# Fitting an antibody to the loops of At5g54830

How does an antibody grip a surface made largely of loops? This site mixes small polar side chains and exposed backbone with a few hydrophobic patches, so a binder has to combine hydrogen bonding with close nonpolar packing. It belongs to At5g54830, a cytochrome b561, DM13 and DOMON domain-containing protein from Arabidopsis thaliana.

Target segment: SSLIGHESEFKMLQHQLRGVFTVVDDCSFRVSRFDMLSGSEVHWWGAMSSDFDNMTNDGFVISDQKLNQTFKNSSFIVRLLGNVTWDKLGVVSVWDLPTASDFGHVLLS

Starting antibody Fv: VH: QVQLQQSGPRLVRPSQTLSLTCAISGDSVSRNGAIWNWIRQSPSRGLEWLGYTYYRSKWHNDYAVSVKSRITVNPDTSRNQFTLQLNSVTPEDTALYYCARGTRHWAFDYWGQGTLVTVSS VL: QSALTQPASVSGSPGQSITISCTGTSSDVGNYNYVSWYQQHPDKAPKVLLYYVSNQPSGVSSRFSGSKSGNTASLTISGLQAEDQADYHCSSYTVSYTLVFGGGTKLTVL

Modelled complex:
Amino acid sequence: SSLIGHESEFKMLQHQLRGVFTVVDDCSFRVSRFDMLSGSEVHWWGAMSSDFDNMTNDGFVISDQKLNQTFKNSSFIVRLLGNVTWDKLGVVSVWDLPTASDFGHVLLS
Amino acid sequence: QVQLQQSGPRLVRPSQTLSLTCAISGDSVSRNGAIWNWIRQSPSRGLEWLGYTYYRSKWHNDYAVSVKSRITVNPDTSRNQFTLQLNSVTPEDTALYYCARGTRHWAFDYWGQGTLVTVSS
Amino acid sequence: QSALTQPASVSGSPGQSITISCTGTSSDVGNYNYVSWYQQHPDKAPKVLLYYVSNQPSGVSSRFSGSKSGNTASLTISGLQAEDQADYHCSSYTVSYTLVFGGGTKLTVL
């Protein structure tokens, strides 16, 4: 994908979310210096745009890797689910499912 | 105008199942962003959150540890309502039961009128 | 006991200000902003006064204000009125129990 090497910082909205997002290859991204206060049921979330209605109604889980803890200055690789490809994503969010809330996100264009 | 209307029996015998219903008007039980809760109140324990249900592509639940082995909260989209089922009740389950709508900020912005349930022989 | 600590009772005279505290831990009030306050008159359901520490829902008097410092959240009622006599409850999100309430505070207006 032409997105390989794309790097940007998470927009901080809630739960002290911080970090750097880097597309590593066609099926994974890296987060670096990642901070987050734990939430209720937090997911790696994808959508075509950061518009609230789009993220809420048409967004979807993009990885099985768990976000059920507090992170401080953490770095790790996140693998996309098998049917998830970069061309289906305009935004990657850290999303709390019960509250339908965006803790923070990156834009992929 | 959101309103939550409760119904169900007010007397339940020990070891039986307590069942309550909360009917919703002015909102939908399956609305993305809404969280549907049961809370009870007693003189000895005050307000106590029991559990919720919500819809995000599928139905999800969570329950308070104190009742988790005995509780079920079920939605009914056709009647736009949700129910509480608490199994194997004891007199310690005697309380005023409320349903409530939860918000994105974990607040309860609409409450049912309350149902005083007595568990006694 | 309740997960959040409130004084059992407070009192004040009409026109004065009073403050009700709600003390938790770093796992709830300290690190999160999911503190809400509820007013409950006798034989009535609770009614939300504040959420997210200090936000007022539509239709709630600006006489009710909220704040927090460290592990303690506070509800302040200014210009105290007779109809403010009620029970007041705080609540917070916590990872361990999802949602917890304080023990409640009975406000008496002289």
């Amino acid at each position: 994908s032409s997105l390989i090497g794309h790097e940007s910082e998470f927009k901080m909205l809630q739960h002290q979310l911080r970090g750097v997002f880097t597309v590593v290859d066609d099926c994974s991204f890296r987060v670096s210096r990642f901070d987050m206060l734990s939430g209720s049921e937090v997911h790696w979330w994808g959508a075509m745009s950061s518009d609230f209605d789009n993220m809420t109604n048409d967004g979807f889980v993009i990885s099985d890797q768990k976000l059920n803890q507090t992170f401080k200055n953490s770095s790790f690789i996140v693998r996309l689910l098998g049917n998830v490809t970069w061309d289906k994503l305009g935004v990657v969010s850290v999303w709390d499912l019960p509250t339908a809330s965006d803790f923070g996100h990156v834009l992929l264009s | 105008q959101v309103q939550l209307q409760q119904s169900g029996p007010r007397l339940v015998r020990p070891s039986q199942t307590l069942s309550l219903t909360c009917a919703i008007s002015g909102d939908s039980v399956s609305r993305n962003g809404a969280i549907w809760n049961w809370i009870r109140q007693s003189p000895s324990r005050g307000l106590e959150w029991l559990g919720y249900t919500y819809y995000r592509s599928k139905w999800h639940n969570d329950y308070a540890v104190s009742v988790k082995s005995r509780i079920t909260v079920n939605p009914d989209t056709s009647r736009n309502q949700f129910t509480l089922q608490l199994n194997s009740v004891t007199p310690e389950d005697t309380a005023l039961y409320y349903c409530a709508r939860g918000t994105r900020h974990w607040a309860f912005d609409y409450w049912g009128q309350g149902t005083l349930v007595t568990v006694s022989s | 006991q309740s997960a959040l600590t409130q004084p059992a009772s407070v009192s004040g005279s009409p026109g004065q200000s009073i403050t009700i505290s709600c003390t938790g831990t770093s796992s709830d009030v300290g690190n999160y902003n999911y503190v809400s306050w509820y007013q409950q008159h006798p034989d009535k359901a609770p009614k939300v006064l504040l959420y997210y520490v200090s936000n007022q829902p539509s239709g709630v008097s600006s006489r009710f204000s909220g704040s927090k410092s460290g592990n303690t959240a506070s509800l302040t009622i200014s210009g105290l009125q007779a109809e403010d006599q009620a029970d007041y409850h705080c609540s917070s999100y916590t990872v361990s129990y999802t949602l917890v309430f304080g023990g409640g505070t009975k406000l008496t207006v002289l």

All structures and shifts in binding here are computed, with no experiment to confirm them. HC and LC mark the antibody's heavy and light chains, and numbering is sequential along each chain. Each candidate is built on, and compared with, the best design so far: the incumbent.

## HC H60W and HC R104W

Q: What happens when tryptophan replaces both HC His60 and HC Arg104?

A: Predicted binding is far weaker. In the incumbent, HC Arg104 lies against target Phe52 and Thr99 and hydrogen-bonds to the Ala100 backbone, while HC His60 only grazes the target. Losing the arginine is a plausible cause, but the replacements come together, and the candidate cannot be placed reliably on the target.

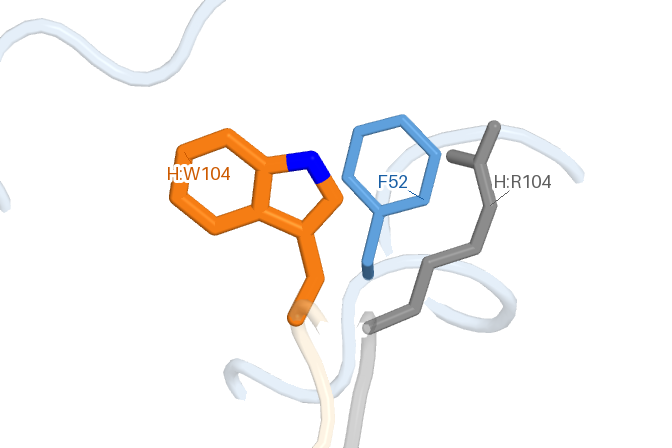
HC R104W near target Phe52, with the old binder overlaid on the new pose, the old side chain gray, the new orange and the target blue. Here and below, any dashes link polar atoms that lie close in one sampled model; the text goes by what most predictions agree on, which may be fewer bonds.

## HC I35V and LC Y32A

Q: How do smaller side chains at HC 35 and LC 32 fare?

A: The pair makes predicted binding much weaker, with no dependable pose. Valine trims HC Ile35, which touches target Pro98 and Thr99. Alanine removes the LC Tyr32 ring, which rests on target His15 and Ser38, and the hydroxyl suited to hydrogen bonding with Ser38. That looks the greater loss, though neither replacement is isolated.

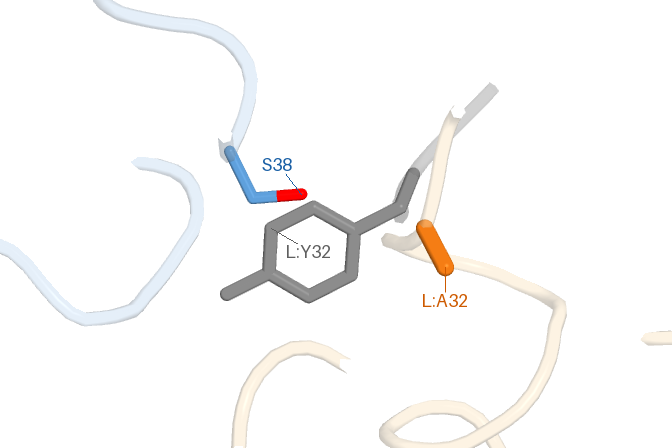
LC Y32A in overlay, with target Ser38.

## HC H60Y and LC Y97H

Q: What if HC His60 becomes tyrosine and LC Tyr97 becomes histidine?

A: Predicted binding is stronger, and this candidate becomes the incumbent. HC Tyr60 settles against target Glu41 and Leu97, which histidine only brushed. LC Tyr97 had no consistent contact, whereas LC His97 fits along target Ser38, Gly39 and Ser40 and hydrogen-bonds to the Gly39 backbone. Longer reach may suit one spot and a compact polar ring the other, but their contributions cannot be separated.

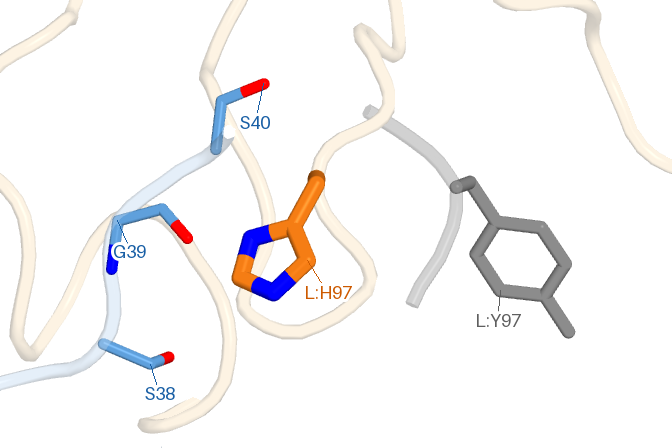
LC Y97H in overlay, with target Ser38, Gly39 and Ser40.

## HC Y52F

Q: What does phenylalanine do in place of HC Tyr52?

A: It leaves predicted binding far weaker. The tyrosine only skims target Ser40 and Pro98, yet removing its hydroxyl leaves the pose uncertain. These contacts do not explain so large an effect.

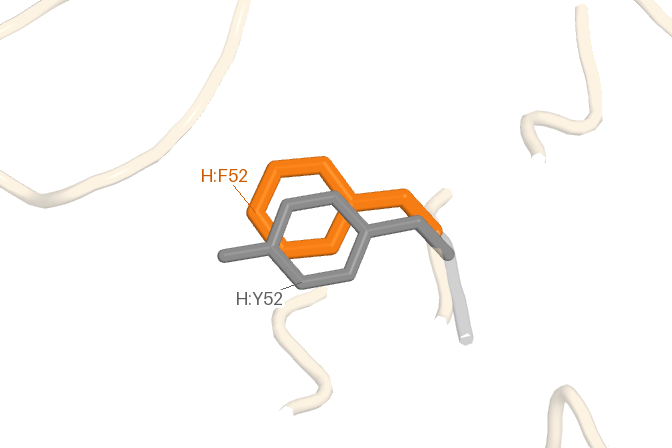
HC Y52F in overlay, with no target residue near enough to draw.

## HC Y52S

Q: And serine in place of HC Tyr52?

A: Again predicted binding is much weaker, and no trustworthy pose emerges. Serine offers a hydroxyl without the ring or the reach. Taken with phenylalanine, this suggests that the whole tyrosine matters, perhaps to support neighbouring antibody loops.

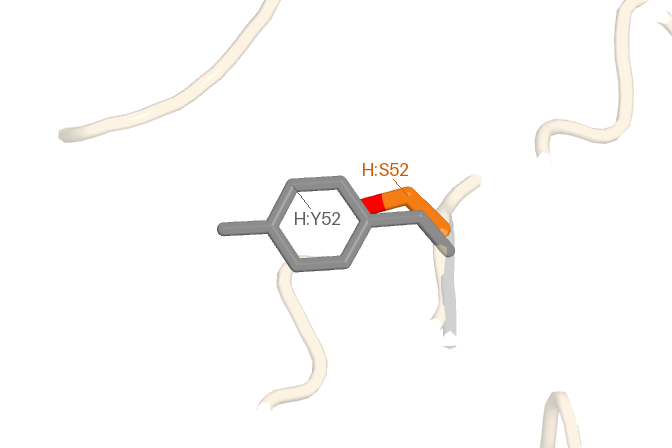
HC Y52S in overlay, with no target residue in drawing range.

## LC N31D

Q: How does aspartate compare with LC Asn31?

A: Predicted binding becomes far weaker. The asparagine makes only glancing contact with target Gln16 and Leu37, and the candidate has no reliable pose. Aspartate keeps the shape but trades a hydrogen-bond donor for negative charge, which may be costly here, though the contacts leave the cause open.

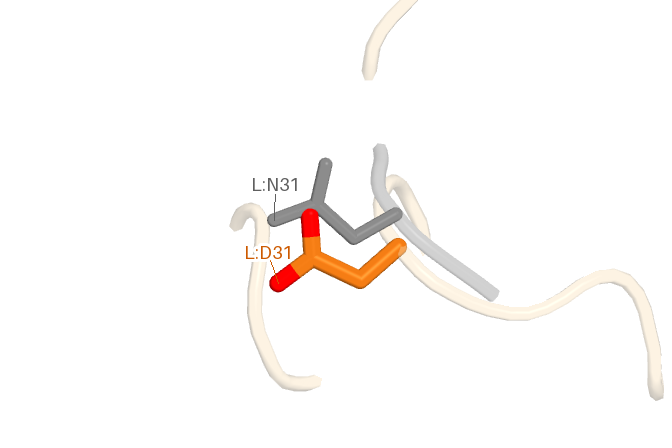
LC N31D in overlay, with no target residue close enough to show.

## HC R56Q

Q: What follows when HC Arg56 becomes glutamine?

A: The result is much weaker predicted binding. Arginine leans on target Leu97 and hydrogen-bonds to the backbone of Leu97 and Pro98. Shorter, neutral glutamine probably cannot serve those carbonyls as well, although its pose is too uncertain to check.

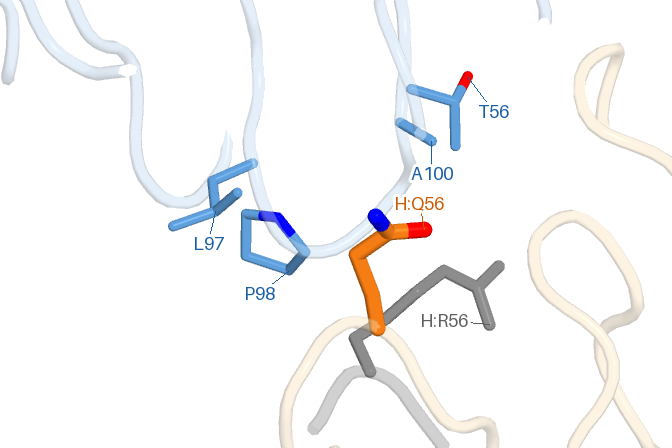
HC R56Q in overlay, with target Thr56, Leu97, Pro98 and Ala100.

## HC G33I and LC V95S

Q: What comes of isoleucine at HC 33 together with serine at LC 95?

A: Stronger predicted binding makes this the new incumbent. HC Gly33 hardly reached target Ala100, while isoleucine meets both Ala100 and Phe52, a natural hydrophobic match. LC Ser95 turns a faint contact with target Ser38 into a hydrogen bond from its own backbone. Elsewhere, HC Asn32 gains a hydrogen bond to target Asn57, and HC Arg56 closes onto target Pro98. Either replacement, or both, could be responsible.

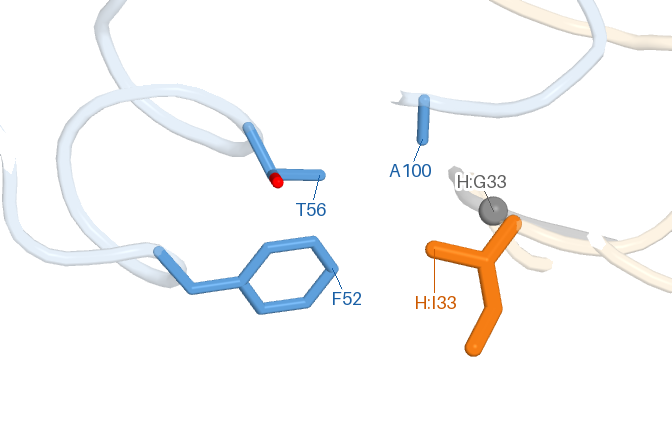
HC G33I with target Phe52, Thr56 and Ala100.

## HC I35A

Q: What is the effect of shortening HC Ile35 to alanine?

A: Predicted binding is about the same, so the incumbent stays. Contact between this position and target Pro98 fades. HC Arg56 also loses its packing against Pro98, LC Asn31 its packing against target Leu37, and LC Ser95 its hydrogen bond. A new backbone hydrogen bond from HC Arg104 to target Ser101 may compensate. Isoleucine's bulk appears dispensable.

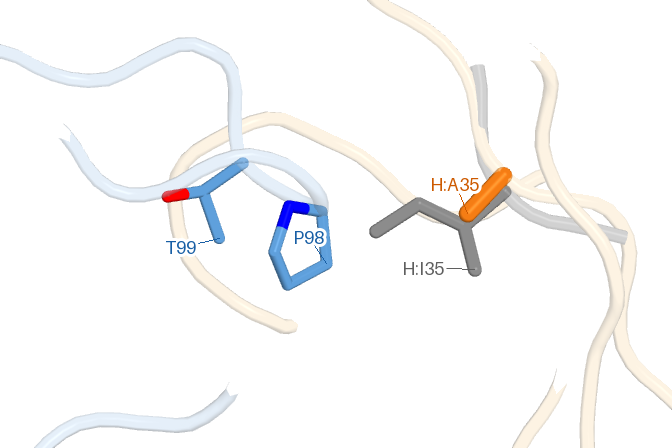
HC I35A with target Pro98 and Thr99.

## HC W106I

Q: How does isoleucine perform in place of HC Trp106?

A: Predicted binding is weaker. Tryptophan spans target Ser40, Pro98 and Thr99, while isoleucine reaches only Thr99. Other contacts shift too: HC Ile33 leaves target Phe52, for example, and LC Tyr52 gains a hydrogen bond to target Gln14. The rearrangement apparently cannot make up for the broad ring.

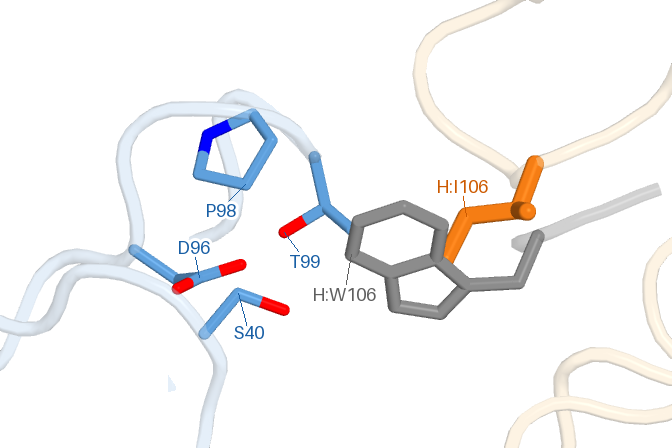
HC W106I with target Ser40, Asp96, Pro98 and Thr99.

## HC I35T

Q: What about threonine for HC Ile35?

A: This replacement gives stronger predicted binding and joins the incumbent. Threonine rests on target Pro98 as isoleucine did, and LC Ser95 loses its hydrogen bond to target Ser38, so the contacts do not explain the gain. Perhaps a smaller, more polar branch suits the surroundings while keeping the packing that alanine gives up.

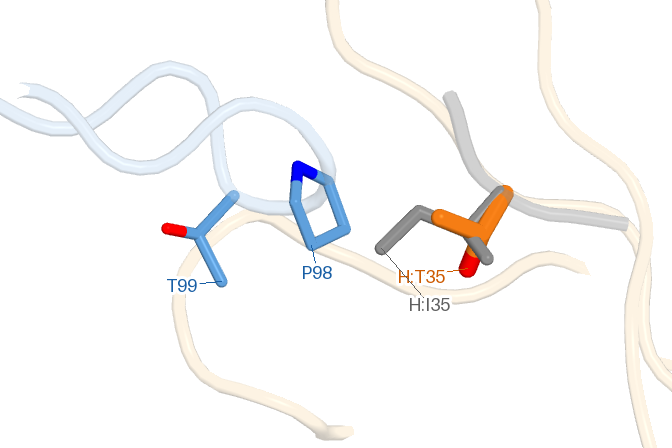
HC I35T with target Pro98 and Thr99.

## HC W106T and LC H97R

Q: Where do threonine at HC 106 and arginine at LC 97 lead?

A: They lead to far weaker predicted binding and an unresolved pose. Gone are the tryptophan across target Ser40, Pro98 and Thr99 and the histidine that hydrogen-bonds to target Ser38 and Gly39. Threonine may be too small and arginine too long, but the blame cannot be divided.

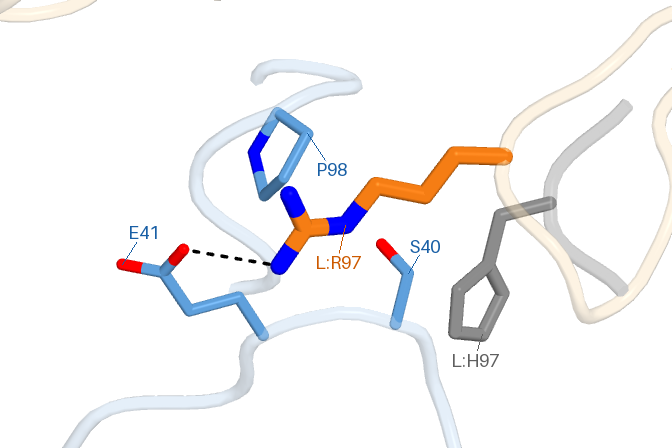
LC H97R in overlay, with target Ser40, Glu41 and Pro98.

## HC N32I and HC W106N

Q: What if HC Asn32 becomes isoleucine and HC Trp106 becomes asparagine?

A: Predicted binding ends up much weaker, without a credible pose. Isoleucine's side chain cannot reproduce the hydrogen bond to target Asn57, and asparagine lacks tryptophan's wide face. This fits a need for a large ring at HC 106, though both replacements may contribute.

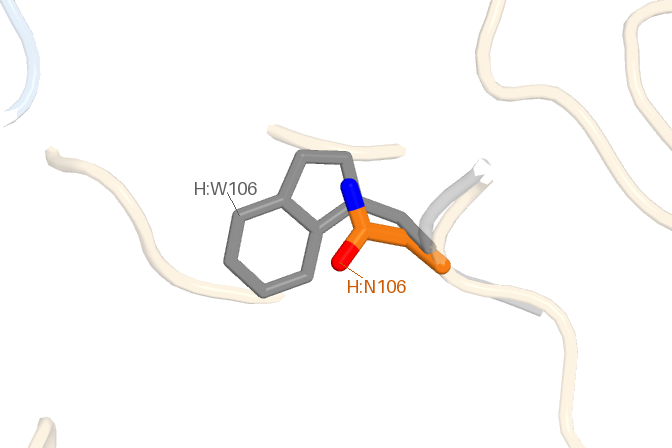
HC W106N in overlay, with no target residue near enough to appear.

## HC R104V

Q: How does valine fare in place of HC Arg104?

A: With valine, predicted binding is far weaker. The incumbent's arginine lies along target Phe52 and Thr99 and hydrogen-bonds to the backbone of Thr99 and Ala100. The new pose is unreliable, but a short side chain without donors seems unlikely to do both jobs.

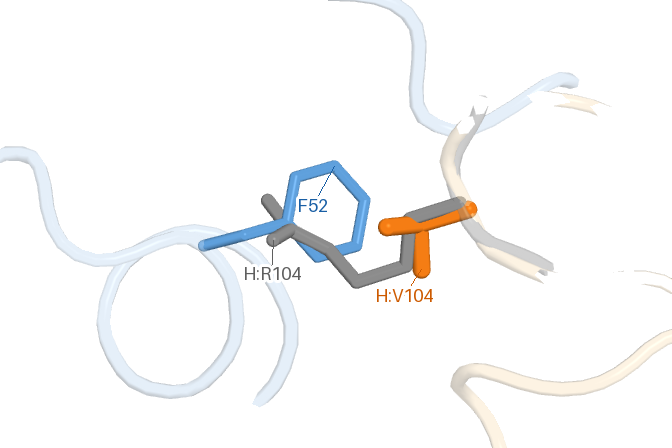
HC R104V in overlay, with target Phe52.

## HC G33I, I35T and H60Y with LC V95S and Y97H

The best design overall carries these replacements, and its predicted binding is far stronger than that of the start, with a confidently modelled interface.

Final sequences: VH: QVQLQQSGPRLVRPSQTLSLTCAISGDSVSRNIATWNWIRQSPSRGLEWLGYTYYRSKWYNDYAVSVKSRITVNPDTSRNQFTLQLNSVTPEDTALYYCARGTRHWAFDYWGQGTLVTVSS VL: QSALTQPASVSGSPGQSITISCTGTSSDVGNYNYVSWYQQHPDKAPKVLLYYVSNQPSGVSSRFSGSKSGNTASLTISGLQAEDQADYHCSSYTSSHTLVFGGGTKLTVL

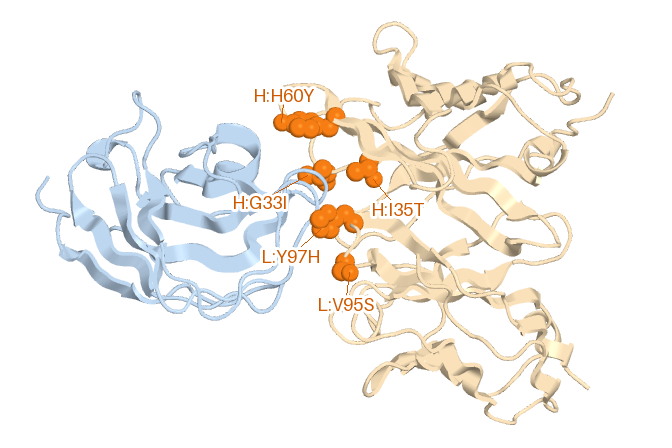
The final complex, with the target pale blue, the binder pale orange and side chains that differ from the start as orange spheres.

## What this target wants

The predictions favor surrounding the target stretch from Leu97 to Ala100. Arginines at HC 56 and HC 104 hydrogen-bond to its backbone, while HC Trp106, Tyr54 and Tyr60 supply aromatic surface and a compact HC Thr35 meets Pro98. Nearby, hydrophobic HC Ile33 covers target Phe52, and polar HC Asn32 reaches target Asn57.

On the polar loops, the models favor rings that can hydrogen-bond: LC Tyr32, Tyr93 and His97 for target Ser38 to Ser40, and LC Tyr34 for target Gln14 and His15. Support for HC Ile33, HC Tyr60, LC Ser95 and LC His97 comes only from paired replacements.

The predictions argue against shortening either arginine, shrinking HC Trp106, replacing HC Tyr52 or putting aspartate at LC 31. As those last positions suggest, a residue with little target contact is not necessarily free to change.